# Reading substitutions in a flavodoxin minibinder

The target is flavodoxin from Actinomycetes: MTDKRVLVAYGTQNGGTAGIAEEIAATLEKDGVPAEARSAADVTDVTSYDAIVLGGGLYAGRWHRDARRFARRLKDPLLERPVWCFSSGPLDATATQKDVPPTRAVLRDMSRIEARGHTTFGGRLDPRPQGWLARSMAKRGMAHDWRDFEQIRAWAHSIATDLSKQ

The starting binder has 86 residues: SDDEQEALFERAFATFDDFVRRINEAAAADDLAAVNAIEKEINAAFNDYYGRFTSAGNEGAISFLKKIHKVVMGAVNEYRERRRKR

The binder faces the target mainly through helices 1 and 3. The target site offers hydrophobic surface at Tyr59, Ala60, Trp132, Leu133 and Met137, along with positive charges at Arg62, Arg68, Arg108, Lys139 and Arg140. All effects on binding are estimated from modeled structures, and none has been tested experimentally.

Each variant is built on the running best, initially the starting binder, and compared with it. Substitutions always refer to the binder.

## Lys67Asp

What does reversing a charge on helix 3 do?

Result: Predicted affinity falls. Lys67 forms a salt bridge with target Asp92 and lies against target Met142. The shorter aspartate keeps neither contact, and its charge probably suits that acidic neighbor poorly.

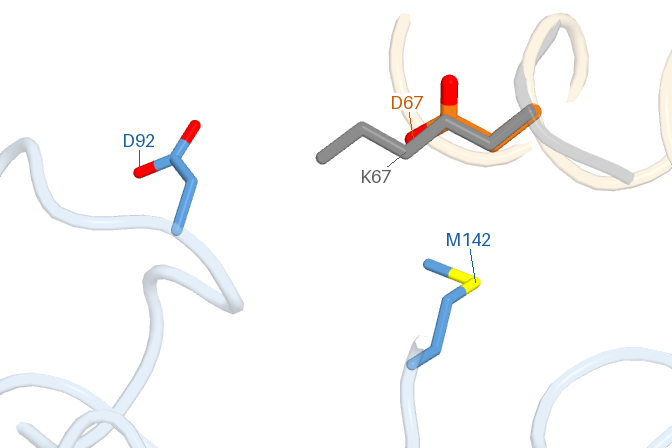
Lys67Asp beside target Asp92 and Met142, with the old side chain gray, the new one orange and target residues blue. Here and below, any dashes link polar atoms that lie close in one sampled model; the discussion ignores those that don't recur across predictions.

## Val20Trp + Gly74Asp

Can helix 1 take a large ring while helix 3 gains an acid?

Result: The pair is computed to be unfavorable. Val20 nestles against target Trp132 and Leu133, while the Gly74 backbone hydrogen-bonds to target Arg140. The variant cannot be placed reliably, so crowding at either position is only a possibility.

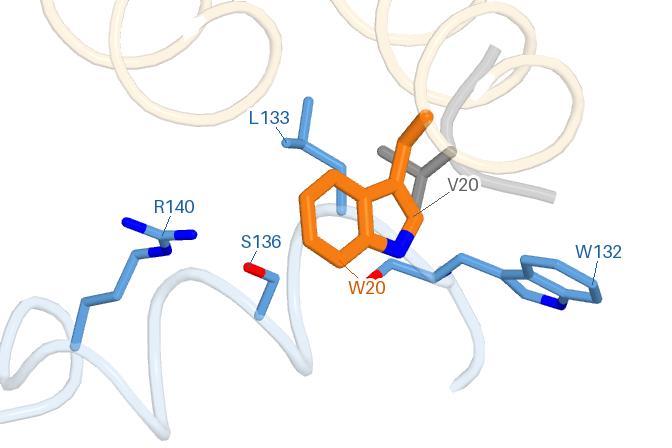
Val20Trp with target Trp132, Leu133, Ser136 and Arg140.

## Arg21Ile + Ala75Tyr

How does isoleucine on helix 1 fare alongside tyrosine on helix 3?

Result: This variant is expected to be a weaker binder. Beforehand, Arg21 rests on target Trp132 and Ala75 only grazes target Arg140. The new binding arrangement is uncertain, and neither substitution can be blamed alone.

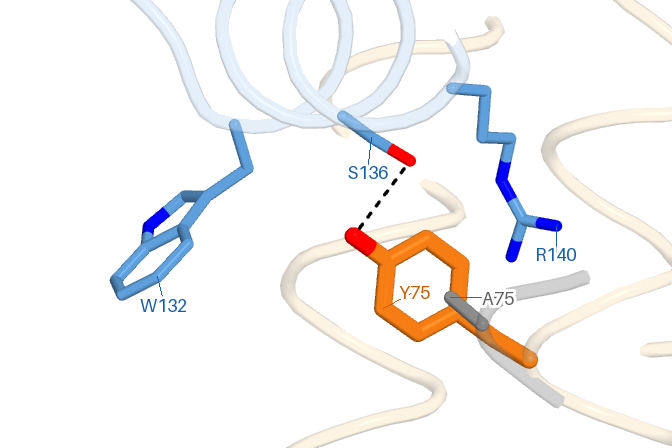
Ala75Tyr with target Trp132, Ser136 and Arg140.

## Glu10Asp + Ala75Glu

What if an acid on helix 1 shortens and another appears on helix 3?

Result: Predicted affinity rises, and both substitutions enter the running best. Position 10 trades a salt bridge with target Arg65 for a hydrogen bond to target Tyr59. Glu75 reaches farther than alanine, hydrogen-bonding to target Ser136 and forming salt bridges with target Lys139 and Arg140. Binder Ala61 also settles against target Ala60. The added charge pairing is a plausible cause, but the substitutions are not tested separately.

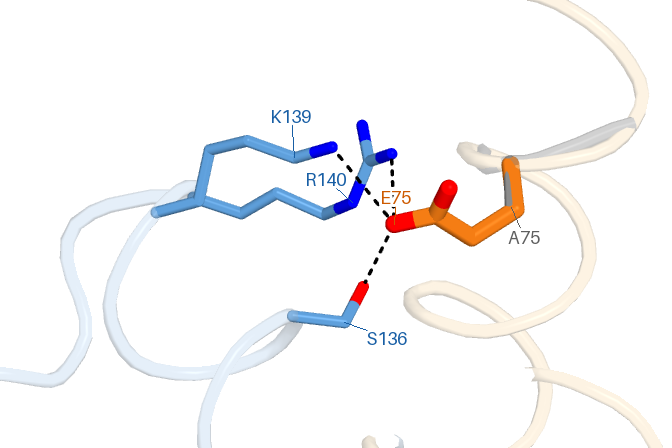
Ala75Glu with target Ser136, Lys139 and Arg140.

## Asp17Leu + Val71Ile

Does the interface welcome more hydrophobic side chains on both helices?

Result: The variant is predicted to bind far more weakly. Asp17 hydrogen-bonds to the backbone of target Trp132 and Leu133, which a leucine side chain cannot do. Val71 sits against target Ser136, Met137 and Arg140, where isoleucine might be cramped. Without a dependable model of the new complex, either explanation remains open.

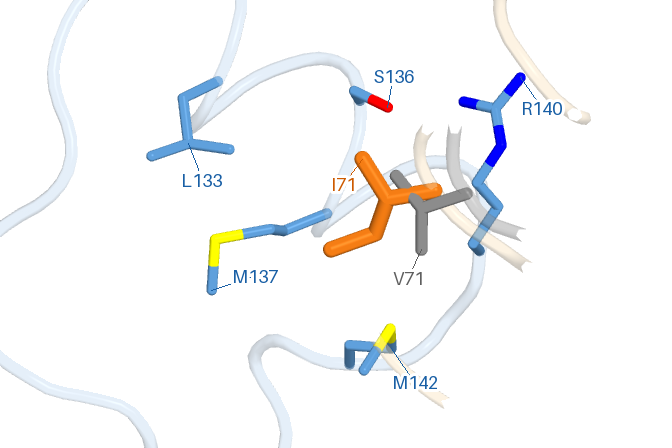
Val71Ile with target Leu133, Ser136, Met137, Arg140 and Met142.

## Glu59Asp

Does removing one methylene at the start of helix 3 matter?

Result: The calculation favors it, and Asp59 is carried forward. Glu59 has no lasting target contact, whereas aspartate lies against target Arg104 and hydrogen-bonds to its backbone. With charge unchanged, the gain probably reflects better placement of the carboxylate.

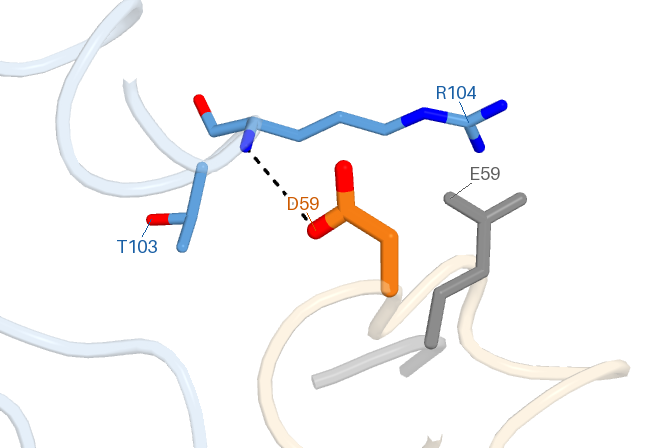
Glu59Asp with target Thr103 and Arg104.

## Asn58Met

Can methionine replace the amide in the loop before helix 3?

Result: Predicted affinity falls sharply. Asn58 hydrogen-bonds to target Arg62 and to the backbone of target Ala60. Methionine finds no stable partner, suggesting that the polar amide helps secure this loop.

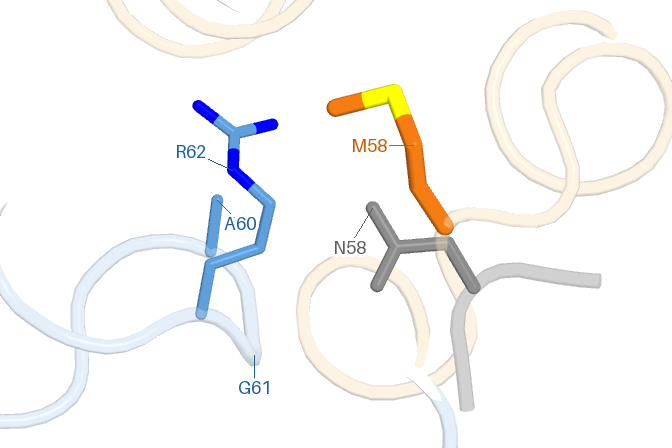
Asn58Met with target Ala60, Gly61 and Arg62.

## Gly60Leu

What happens when a glycine early in helix 3 becomes leucine?

Result: The substitution is computed to be strongly unfavorable. Gly60 only brushes target Gly61 and Thr103. Leucine reaches target Leu58, but binder Gln5 and Phe9 lose their packing against target Arg62 and Tyr59, respectively. Making room for it appears to shift the binder.

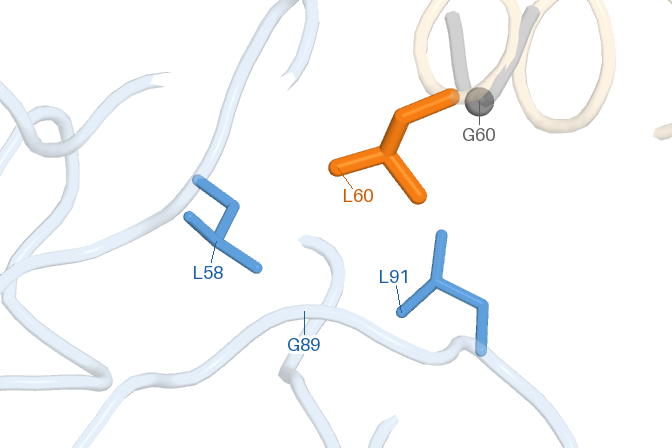
Gly60Leu with target Leu58, Gly89 and Leu91, the old binder overlaid on the new pose.

## Asp2Gln

How does a neutral amide serve at the start of helix 1?

Result: A much weaker binder is expected. Asp2 forms salt bridges with target Arg62, Arg68 and Arg108. Gln2 still touches target Arg62 and gains a backbone hydrogen bond there, but this apparently cannot replace a negative charge within an arginine cluster.

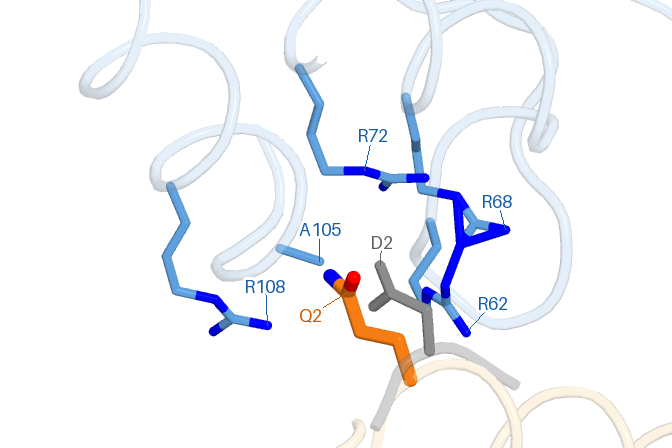
Asp2Gln with target Arg62, Arg68, Arg72, Ala105 and Arg108.

## Asn58Leu + Glu78Asp

What follows from leucine in the loop and a shorter acid late in helix 3?

Result: The calculation strongly disfavors the pair. Leucine, like methionine, gives up the hydrogen bonds of binder Asn58. Asp78 keeps the salt bridge to target Arg140 but loses the one to target Lys139. The loop change may be enough to explain the outcome, leaving the cost of Asp78 unknown.

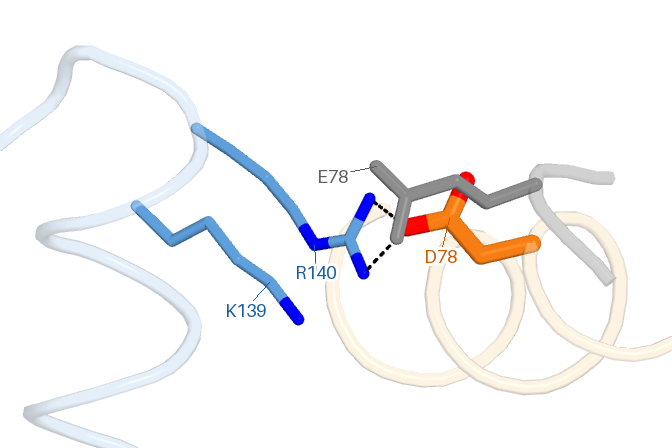
Glu78Asp with target Lys139 and Arg140.

## Arg21Lys

Does it matter which basic residue occupies this helix 1 position?

Result: Predicted affinity is essentially unchanged, and the running best keeps Arg21. Both side chains lie against target Trp132, so a long, positively charged chain of either kind seems to suit the ring.

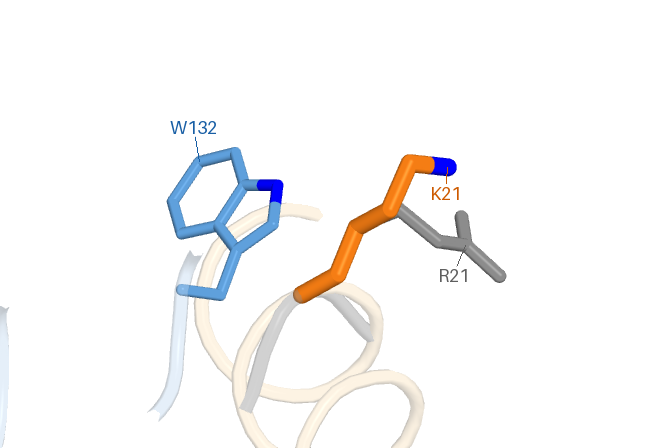
Arg21Lys with target Trp132.

## Asp59Trp

How does a large aromatic fare at the start of helix 3?

Result: Binding is predicted to be far weaker. Tryptophan loses aspartate's hydrogen bond to the backbone of target Arg104 and makes no persistent contact of its own. Binder Asp2 also parts from target Arg68, hinting at a disturbance beyond the substituted position.

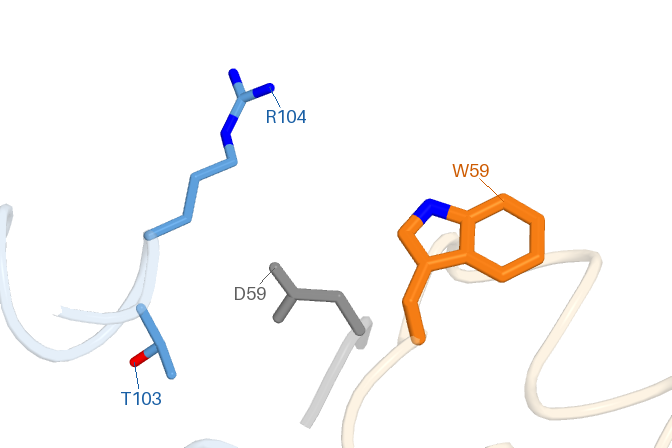
Asp59Trp with target Thr103 and Arg104.

## Ile68Trp

What does a bigger hydrophobic residue do midway along helix 3?

Result: Predicted affinity drops steeply. Either residue contacts target Leu133, but with tryptophan, binder Asp2 loses target Arg68 and binder Gln5 loses target Arg62. The ring may preserve its local contact by displacing helix 1.

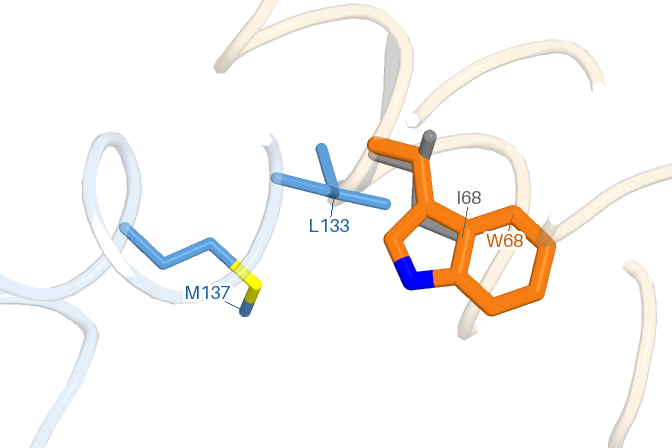
Ile68Trp with target Leu133 and Met137, the old binder overlaid on the new pose.

## Phe13Arg

Can arginine stand in for an aromatic on helix 1?

Result: The calculation finds little difference, and Phe13 stays. Phenylalanine contacts target Leu133 and Met137, while arginine lies against target Tyr59. That new contact may offset both the lost packing and the lost hydrogen bond between binder Asn58 and target Arg62.

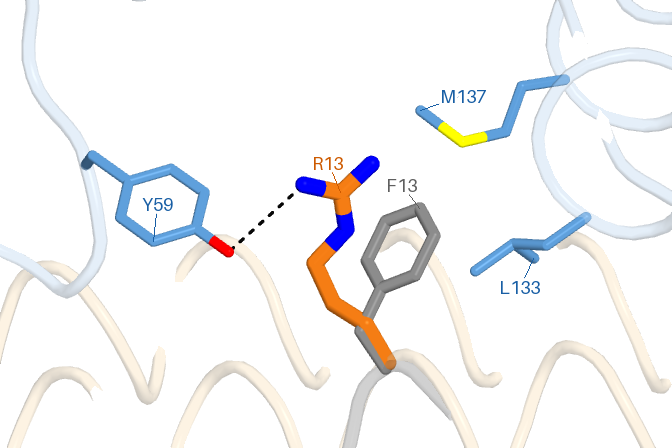
Phe13Arg with target Tyr59, Leu133 and Met137.

## Gly60Thr

Would a modest polar side chain suit this spot early in helix 3?

Result: The variant is expected to bind much more weakly. Threonine merely skims target Ala60 and Gly61, while binder Gln5 and Asn58 lose contacts with target Arg62. Together with the leucine variant, this suggests a need for glycine's small size or backbone freedom.

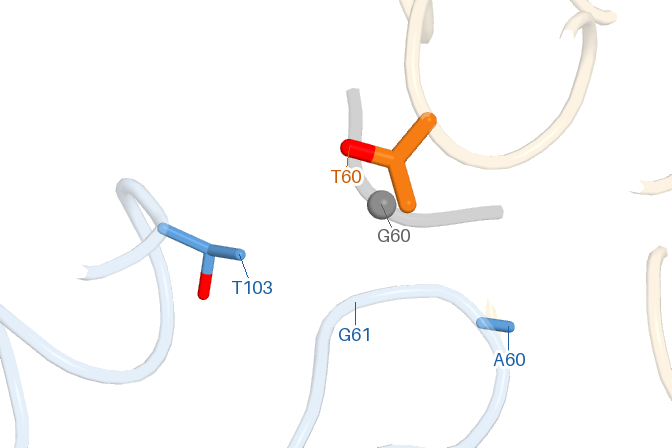
Gly60Thr with target Ala60, Gly61 and Thr103.

## Glu6Val

What if an acid on helix 1 becomes small and hydrophobic?

Result: The variant is predicted to bind more tightly and becomes the running best. Glu6 forms a salt bridge with target Arg68, whereas valine sits against target Tyr59. Binder Phe64 also gains contact with target Met142. Covering the tyrosine may be worth more than the bridge, especially since binder Asp2 still pairs with that arginine.

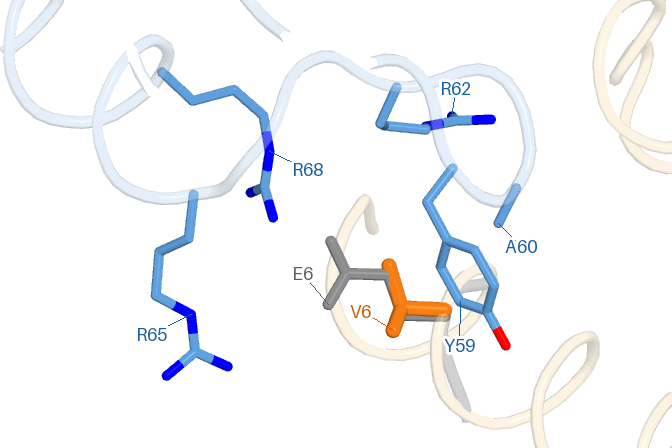
Glu6Val with target Tyr59, Ala60, Arg62, Arg65 and Arg68.

## Ala61Ile

How does branched isoleucine compare with alanine early in helix 3?

Result: It is computed to be highly unfavorable. Ala61 fits against target Ala60, but isoleucine holds no target contact, and binder Asn58 loses its hydrogen bond to that alanine's backbone. The extra bulk probably prevents a close approach.

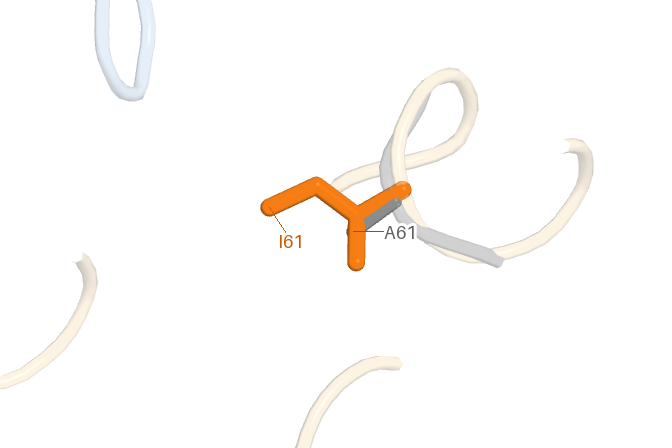
Ala61Ile with the old binder overlaid on the new pose and no target residue near enough to draw.

## Asn58Asp

What happens when the loop's amide becomes a similarly sized acid?

Result: Predicted affinity falls. Asp58 forms a salt bridge with target Arg62 but loses the hydrogen bond to the backbone of target Ala60, and binder Asp59 disengages from target Thr103 and Arg104. Asparagine's side chain can donate a hydrogen bond, unlike aspartate, methionine or leucine, which may explain the preference.

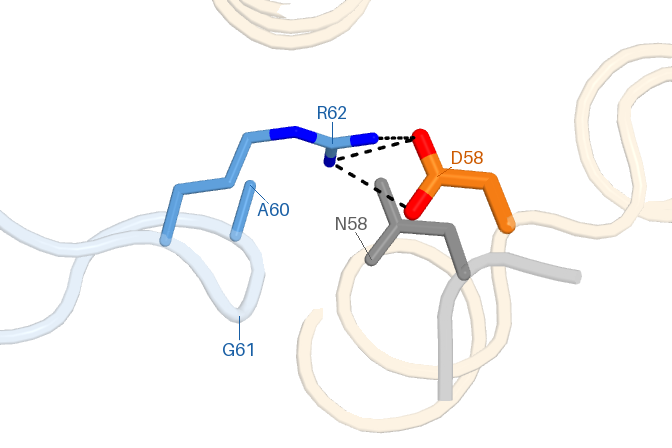
Asn58Asp with target Ala60, Gly61 and Arg62.

## The overall best design

Glu6Val + Glu10Asp + Glu59Asp + Ala75Glu is the best of the series and is predicted to bind far more tightly than the starting binder.

Its sequence is: SDDEQVALFDRAFATFDDFVRRINEAAAADDLAAVNAIEKEINAAFNDYYGRFTSAGNDGAISFLKKIHKVVMGEVNEYRERRRKR

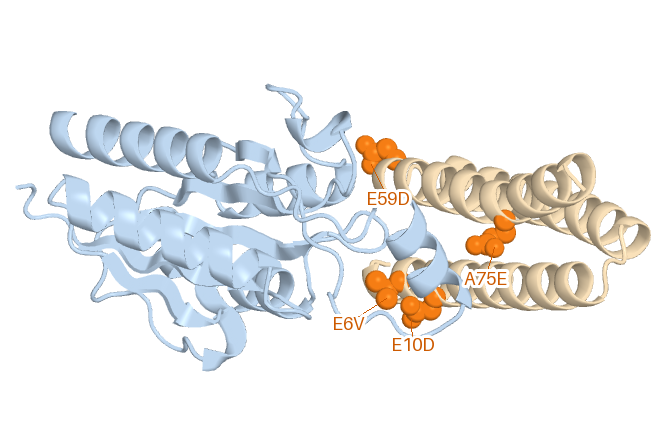
The final complex, with the target pale blue, the binder pale orange and side chains that differ from the start as orange spheres.

## What this target wants from a binder

The predictions favor complementary charges: binder Asp2 among target Arg62, Arg68 and Arg108, binder Lys67 beside target Asp92, and binder Glu75 and Glu78 facing target Lys139 and Arg140. They also favor short polar side chains that hydrogen-bond to the target backbone, namely binder Asp17, Asn58 and Asp59, while binder Asp10 bonds to target Tyr59. Support at positions 10, 17, 75 and 78 comes only from paired substitutions.

Modestly sized hydrophobic residues suit the nonpolar surface, with binder Val6 against target Tyr59 and binder Val20, Ile68 and Val71 along the target helix bearing Trp132, Leu133 and Met137. Binder position 13 tolerates arginine, and position 21 tolerates lysine.

The calculations argue against enlarging binder Gly60, Ala61 or Ile68, placing tryptophan at 59, replacing the Asn58 amide, neutralizing Asp2 or reversing the charge of Lys67.